# Designing an antibody Fv against a Digenea EF-hand protein

Target, an EF-hand domain-containing protein from Digenea: MENPFRDAFYAYAKTRRGLVTLNYEMIEAMLTRAGLFTPPAFNESVFQREFKRAYGNTESKERDFQDFTDVCKKVISPCLAKARNISPDEAFKIIQEELIAKQPKSASERIIK

Starting antibody Fv: VH: QVQLTESGPGLVAPSQSLSITCTVSGFDLEDYNVHWVRQPPGKGLEWLVVIYDDDDKYYNSALKSRLSISKDNSKSQVFLKMNSLQTDDTAMYYCARLRSGRYWGQGTTLTVSS VL: DIELTQSPATLSVTPGDSVSLSCRASQSIILLLHWYQQKSHESPRLLIKYLEARESGIPSRFSGSGSGTDFTLSINSVETEDFGMYFCQQREDDPLTFGGGTKLEIK

Predicted structure:
């Protein structure tokens, strides 16, 4: 029932036609806010390149929580793991912790729930 | 390295049409949206139009009847046209990439004067 | 459309003063608001992205803050190269929009 990582996603996402989604630009903003980029090995250019490798030209696609989690696991975790010399599983844990910790407080209101 | 460069006519008479070209390098137009923004002398920035990576388009609603945008991906060029120019269309015109970095061209000046 | 209202329109200061520039949005903005500097005869220069993150190469005297509809660009100890125009810009909702700008000028 309780899922702090999903609640953090909802703090950044918008409701569109009954669906709670966000796109690439908001994900890049989330990584920036959470301090997850680790230059030079993991910056905006690296993220865009690796995102494009995994998903093609789908930056405008609106993504729900499951799709966002897939981006975290397939793109962000490997990039962060490489940049910080840690395992992908440890990287994914850090991503969750930082996104939860750094979420916008007012935007996490119960109206999304 | 990402660059955008505008080229246009400089001086145009009222009621005529503006045609300006944005030439890009350091990225593919199939991967990024390109925006046009103008700035009248001594005033603020006004967004005009975006052409998306997939060729979709979205126009400033107040100007939509006078604007058109197109691109040629193979030439790395974006084309802006504006019809029925008036003196208050006098401005610096910029093209810009506003995602994954924020890159602006140097701008091209349009003067609409009889 | 999200309207951005900047105040004051002009701010006259002496180098060394600290200042705050206001940007107010007509609708709530979660994260996609940026601050630009523009000097005479130049294109806009990104200072702050995503509310609070300084762009690479921007001095630490620049900072962004705010949430909801109220946002602030702060400049601690203004330097002579800081005089010029400052704009906020949003991409939270289409169409993207700019504030009307604040002119920072020498007193």
């Amino acid at each position: 029932m309780e899922n702090p990582f999903r609640d953090a996603f909802y703090a950044y996402a918008k409701t569109r036609r009954g669906l709670v989604t966000l796109n690439y630009e908001m994900i890049e903003a989330m990584l920036t806010r959470a301090g997850l980029f680790t230059p030079p090995a993991f910056n905006e250019s690296v993220f865009q390149r690796e995102f494009k490798r995994a998903y093609g030209n789908t930056e405008s696609k609106e993504r729900d929580f499951q799709d966002f989690t897939d981006v975290c696991k397939k793109v962000i975790s490997p990039c962060l793991a490489k940049a910080r010399n840690i395992s992908p599983d440890e990287a994914f844990k850090i991503i969750q912790e930082e996104l939860i910790a750094k979420q916008p407080k007012s935007a996490s209101e119960r109206i999304i729930k | 390295q990402v660059q955008l460069t505008e080229s246009g006519p400089g001086l145009v008479a009222p009621s005529q049409s503006l045609s300006i070209t944005c030439t890009v390098s350091g990225f593919d137009l199939e991967d990024y949206n390109v925006h046009w923004v103008r700035q009248p002398p001594g005033k603020g920035l006004e967004w005009l139009v975006v052409i998306y990576d997939d060729d979709d388009k979205y126009y400033n609603s107040a100007l939509k009847s006078r604007l058109s945008i197109s691109k040629d991906n193979s030439k790395s060029q974006v084309f802006l046209k504006m019809n029925s120019l008036q003196t208050d269309d006098t401005a610096m015109y910029y093209c810009a990439r506003l995602r994954s970095g924020r890159y602006w061209g140097q701008g091209t000046t349009l003067t609409v004067s009889s | 459309d999200i309207e951005l209202t900047q105040s004051p329109a002009t701010l006259s200061v002496t180098p060394g003063d600290s200042v705050s520039l206001s940007c107010r949005a007509s609708q709530s903005i979660i994260l996609l608001l940026h601050w630009y500097q523009q000097k005479s005869h130049e294109s806009p220069r990104l200072l702050i992205k995503y509310l609070e993150a300084r762009e690479s190469g921007i001095p630490s005297r620049f900072s962004g803050s705010g949430s909801g509809t109220d946002f602030t660009l702060s400049i601690n100890s203004v330097e002579t190269e800081d005089f010029g125009m400052y704009f906020c810009q949003q991409r939270e909702d289409d169409p993207l929009t700019f504030g009307g700008g604040t002119k920072l000028e020498i007193k």

The site spans helical residues such as Y12, E25, M26, A29, E44 and K52, strand residues K14 and R16, and a loop carrying E59. Binder residues are marked HC (heavy chain) or LC (light chain) and numbered sequentially along each chain; unmarked residues are the target's. All structures and binding outcomes are computed, and none has been tested experimentally.

## CDR-L1 and the surface around M26

Do HC E30->I and LC I30->L together weaken or strengthen the grip?

Prediction: Neither, it is essentially unchanged. In CDR-L1, the leucine keeps isoleucine's contact with Y12 but loses K14 and M26. In CDR-H1, HC I30 gains a backbone hydrogen bond to K52, which may compensate. The starting design stays.

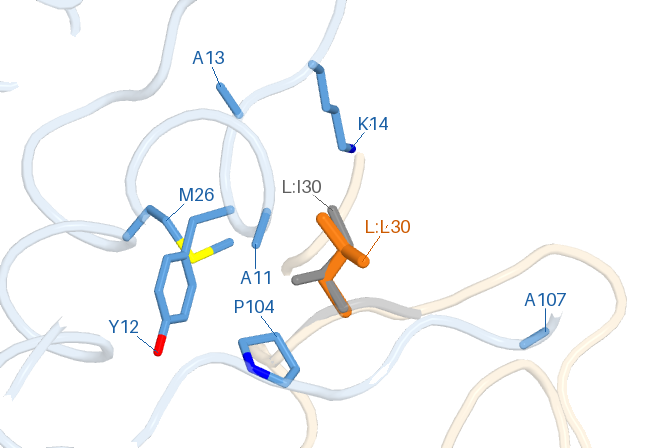
LC I30->L near Y12, K14 and M26, with the old side chain gray, the new one orange and target residues blue. In every panel, a dashed line is a polar contact in that particular model; some don't hold up in repeat predictions, and the text doesn't count them.

Is the HC E30->Y, LC L31->W variant stronger or weaker than the starting design?

Prediction: Far weaker, with no reliable placement on the target. LC L31 normally nestles against Y12, M26, A29, M30 and R33. Tryptophan may be too bulky there, though the tyrosine could also contribute.

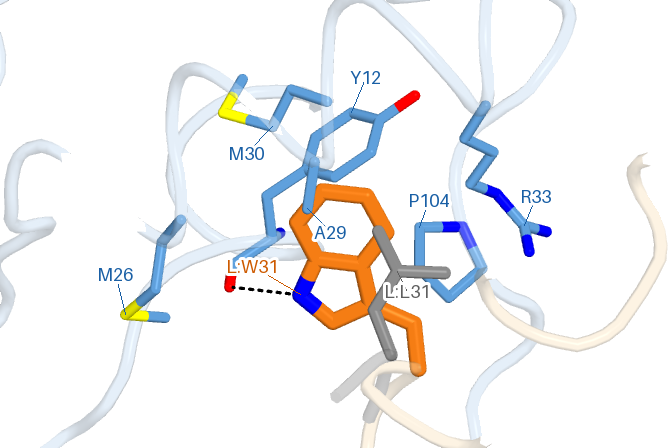
LC L31->W near Y12, M26, A29 and M30.

After LC I30->G and LC L32->I, does the binder attach better?

Prediction: No, less well. Glycine gives up the packing against Y12, K14 and M26, while LC I32 still meets E25 and M26. Lost nonpolar contact is a plausible cause, but the altered branching at LC 32 may matter too.

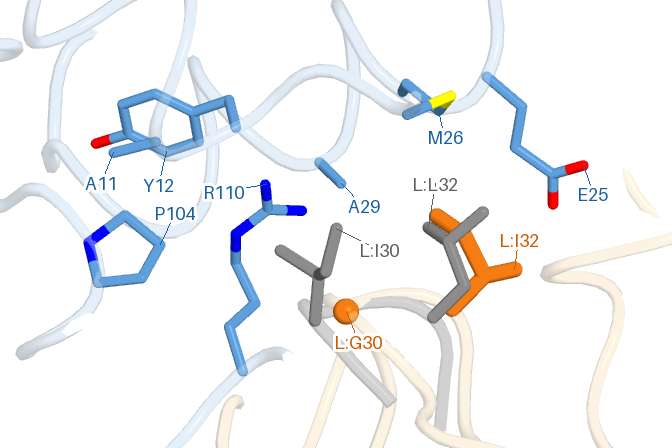
LC I30->G and LC L32->I near Y12, E25 and M26.

Assume LC L31->F and LC A53->E are introduced. Does binding drop?

Prediction: Yes, sharply, and the binding position becomes uncertain. LC A53, in CDR-L2, only grazes T32. A second aromatic replacement of LC L31 suggests a poor fit for rings, although neither is tested alone.

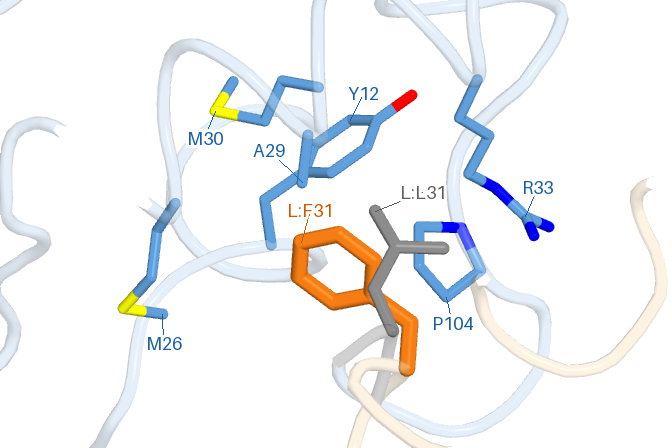
LC L31->F near Y12, M26, A29 and M30.

Do HC S100->W and LC L32->Y reduce binding?

Prediction: Yes, greatly. HC S100, in CDR-H3, originally hydrogen-bonds to E28, and LC L32 rests on E25 and M26. Either large ring could crowd the helix, but no dependable arrangement emerges to show which.

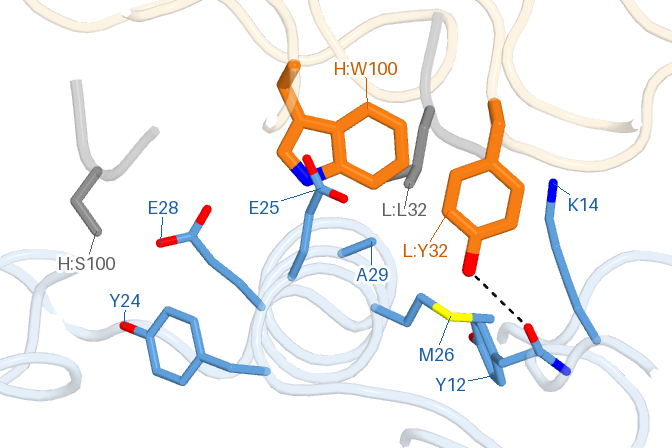
LC L32->Y and HC S100->W near E25, M26 and E28.

## The loops facing E25, K52 and E59

Is the HC E30->D, HC R99->S version a better binder than the best design so far?

Prediction: Yes, and both mutations are carried forward. Neither new residue makes a firm contact, and serine largely gives up arginine's packing against E59. However, HC N33 now hydrogen-bonds to E59, HC D53 meets N57 and LC Y50 reaches E25, while HC S100 releases E28. A shorter side chain in CDR-H3 may let neighboring loops settle closer.

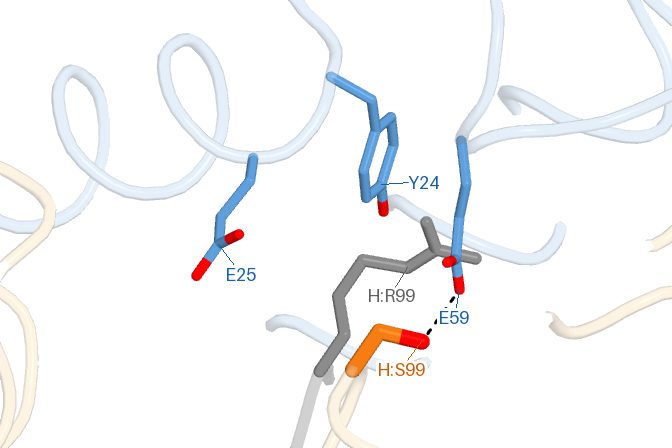
HC R99->S near Y24, E25 and E59.

Do HC Y32->L and LC Y50->W loosen or tighten the grip?

Prediction: They loosen it. Leucine loses tyrosine's hydrogen bond and packing with Q48, and HC N33 releases E59. In CDR-L2, tryptophan keeps the helix packing and reaches E44, but hydrogen-bonds to E25 instead of E28. Either mutation could be responsible.

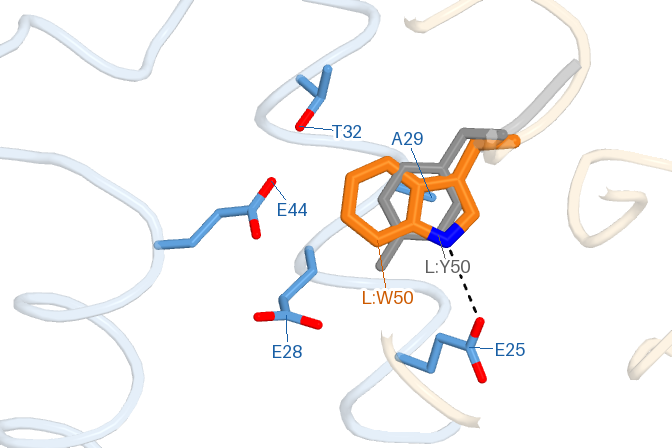
LC Y50->W near E25, E28, A29 and T32.

Is the LC I30->L, LC H34->K variant stronger or weaker than the best design so far?

Prediction: Far weaker. Leucine again loses K14 and M26. Lysine forms a salt bridge to E25, which histidine only brushes, but the binder shifts and HC R102 switches from E25 to E44. Since LC I30->L was tolerated earlier, the lysine or the combination seems the likelier cause.

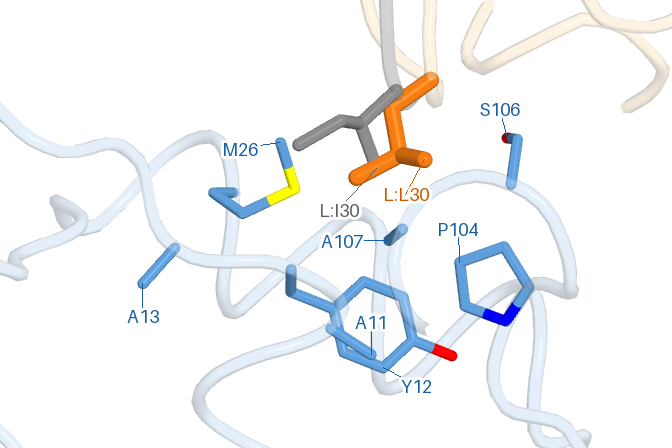
LC I30->L near Y12, M26 and P104.

After HC D31->E and LC L32->V, does the binder attach better?

Prediction: No, less well. The longer glutamate loses aspartate's salt bridge to K52, while valine still contacts E25 and M26. Keeping a charge may not be enough when its reach changes, though the smaller valine could also cost something.

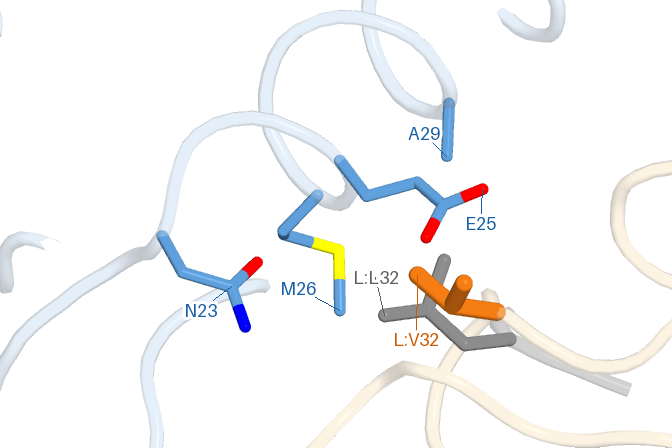
LC L32->V near E25, M26 and A29.

Assume HC Y52->K and LC R91->S are introduced. Does binding drop?

Prediction: No, it rises, and both mutations join the best design so far. In CDR-L3, serine replaces arginine's salt bridge to E25 with a hydrogen bond. In CDR-H2, lysine mostly gives up tyrosine's contact with S60, while HC N33 and HC D53 gain backbone-mediated hydrogen bonds with E59. A closer fit may outweigh the lost charge pair, but the mutations' shares are unknown.

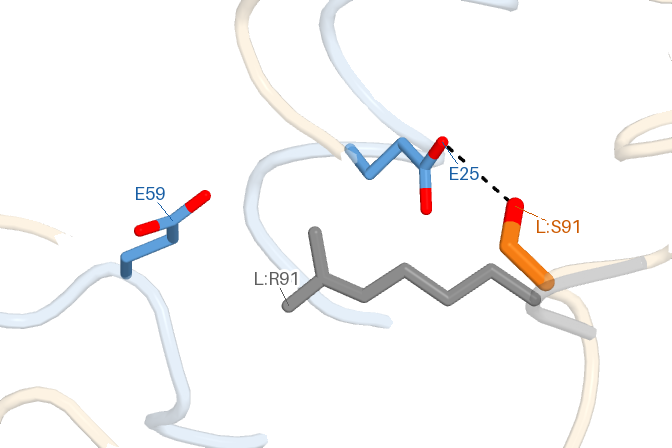
LC R91->S near E25 and E59.

## The charged rim and neighboring loops

Do LC E92->D and LC L96->Y, both in CDR-L3, reduce binding?

Prediction: No, binding holds, and the best design so far stays. Aspartate preserves the K14 salt bridge and the backbone hydrogen bond to R16, although LC D93 releases K14. Tyrosine only skims E25, from a position that had no stable contact.

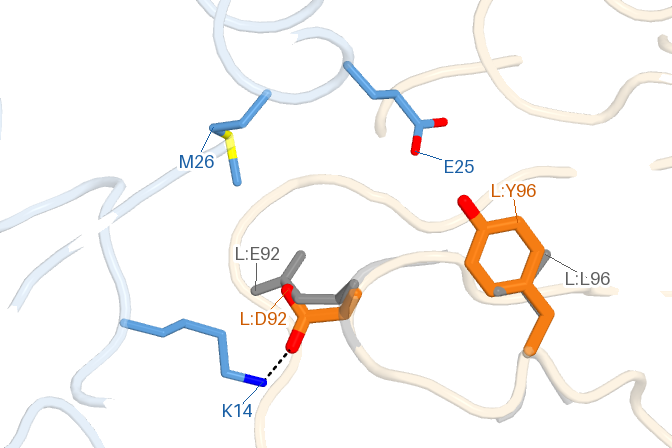
LC E92->D and LC L96->Y near K14, E25 and M26.

Is the HC L98->I, LC L32->Y version better than the best design so far?

Prediction: No, it is far poorer. HC 98 has little target contact either way. Tyrosine leaves E25, hydrogen-bonds to the Y12 backbone and packs against K14, M26 and A29, while LC I30 loses Y12, K14 and M26. The ring appears to displace its neighbor.

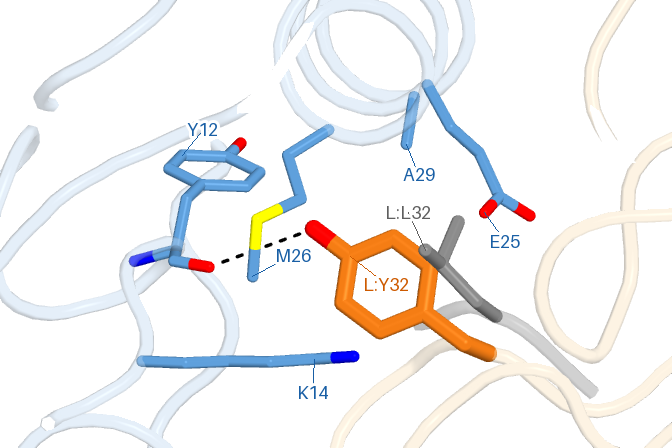
LC L32->Y near Y12, K14, M26 and A29.

Do LC H34->R and LC K49->N weaken or strengthen the grip?

Prediction: Neither. Arginine gains a salt bridge to E25, while asparagine loses the framework lysine's bridge to E44. HC R102 moves from E25 to E44, so both acids keep a partner, which may explain the tie. Neither mutation is kept.

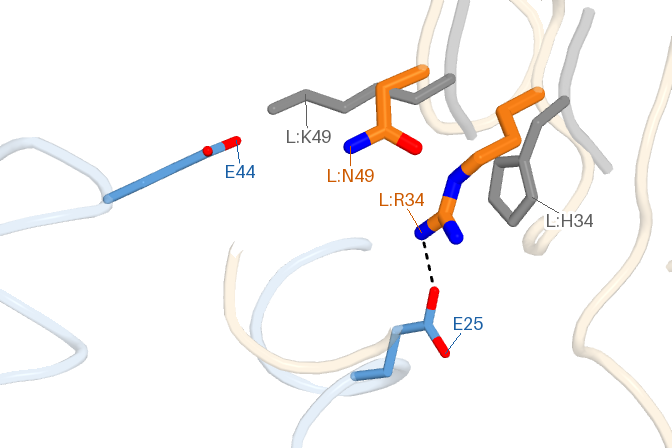
LC H34->R and LC K49->N near E25 and E44.

Is the LC E92->D, LC L96->V variant stronger or weaker than the best design so far?

Prediction: About on par, so it is set aside. Aspartate still pairs with K14, and valine, like leucine, makes no lasting contact. LC D93 loses its bridges to K14 and R16, suggesting that they are dispensable.

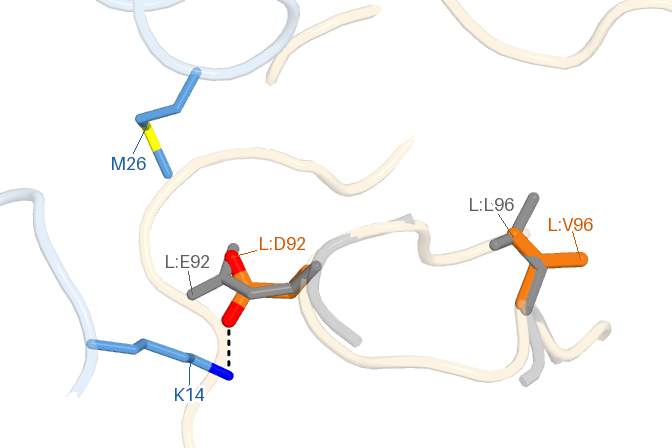
LC E92->D and LC L96->V near K14 and M26.

After HC Y32->R and LC Y50->N, does the binder attach better?

Prediction: No, about as before, and neither is kept. Arginine only grazes Q48, and asparagine retains A29 but loses E25, E28 and T32. The contacts do not explain why this pair is tolerated when leucine and tryptophan were not.

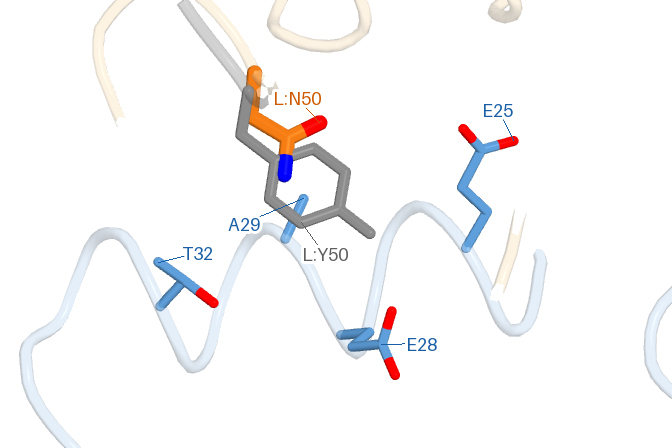
LC Y50->N near E25, E28, A29 and T32.

Assume HC S100->I and LC L51->W are introduced. Does binding drop?

Prediction: No, it stays level, and the variant is not adopted. Isoleucine keeps Y24 and trades serine's hydrogen bond to E59 for packing against Q48 and E59, perhaps an even exchange. In CDR-L2, tryptophan remains as marginal to R33 as leucine.

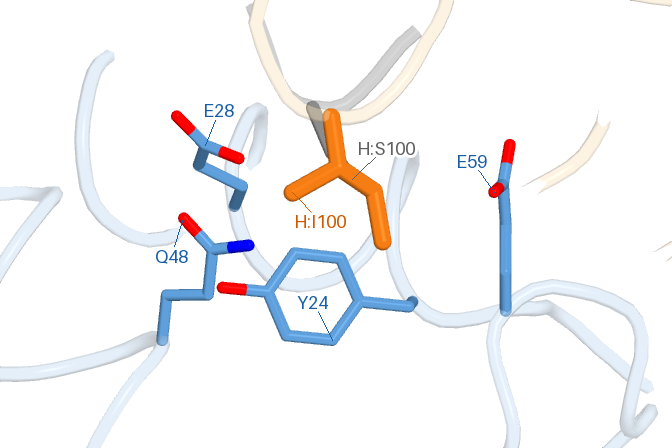
HC S100->I near Y24, Q48 and E59.

Do HC D30->T and LC E92->D reduce binding?

Prediction: No, binding holds, without displacing the best design so far. Threonine loses a backbone hydrogen bond to N57. LC D92 keeps the K14 salt bridge but releases R16, and LC D93 loses both bridges, again at little apparent cost.

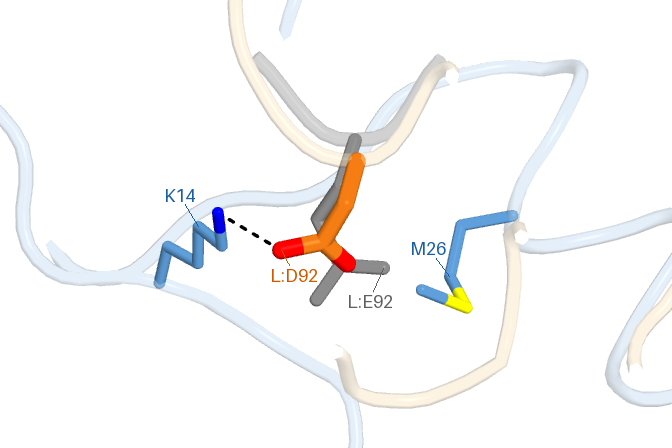
LC E92->D near K14 and M26.

## The whole interface

The overall best carries HC E30->D, HC Y52->K, HC R99->S and LC R91->S. It is predicted to bind far better than the starting design, with a confidently modeled interface.

Its sequence: VH: QVQLTESGPGLVAPSQSLSITCTVSGFDLDDYNVHWVRQPPGKGLEWLVVIKDDDDKYYNSALKSRLSISKDNSKSQVFLKMNSLQTDDTAMYYCARLSSGRYWGQGTTLTVSS VL: DIELTQSPATLSVTPGDSVSLSCRASQSIILLLHWYQQKSHESPRLLIKYLEARESGIPSRFSGSGSGTDFTLSINSVETEDFGMYFCQQSEDDPLTFGGGTKLEIK

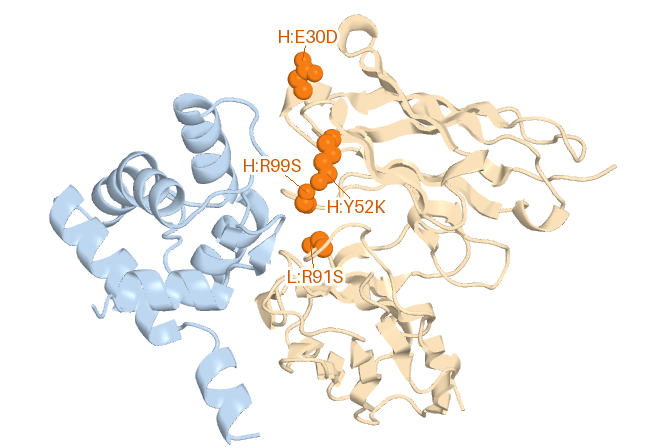
The final complex, with the target pale blue, the binder pale orange and side chains that differ from the start as orange spheres.

What does this target want from a binder?

The predictions favor aliphatic side chains on the Y12, M26 and A29 surface: LC I30, LC L31 and LC L32. Every variant replacing either leucine fares worse, especially with an aromatic ring, though each includes a second mutation.

Near E25 and E59, they favor small polar residues, HC S99 and LC S91, over the original arginines, alongside hydrogen bonds from HC N33 and HC D53. Around the rim, the favored design pairs HC D31 with K52, HC R102 with E25, LC K49 with E44 and an acid at LC 92 with K14. Either aspartate or glutamate serves at LC 92. LC Y50 covers the helix, but is replaceable in at least one combination.

The predictions argue against rings at LC 31 and LC 32, glycine at LC 30, and adding a salt bridge, as with LC K34, when the surrounding fit shifts.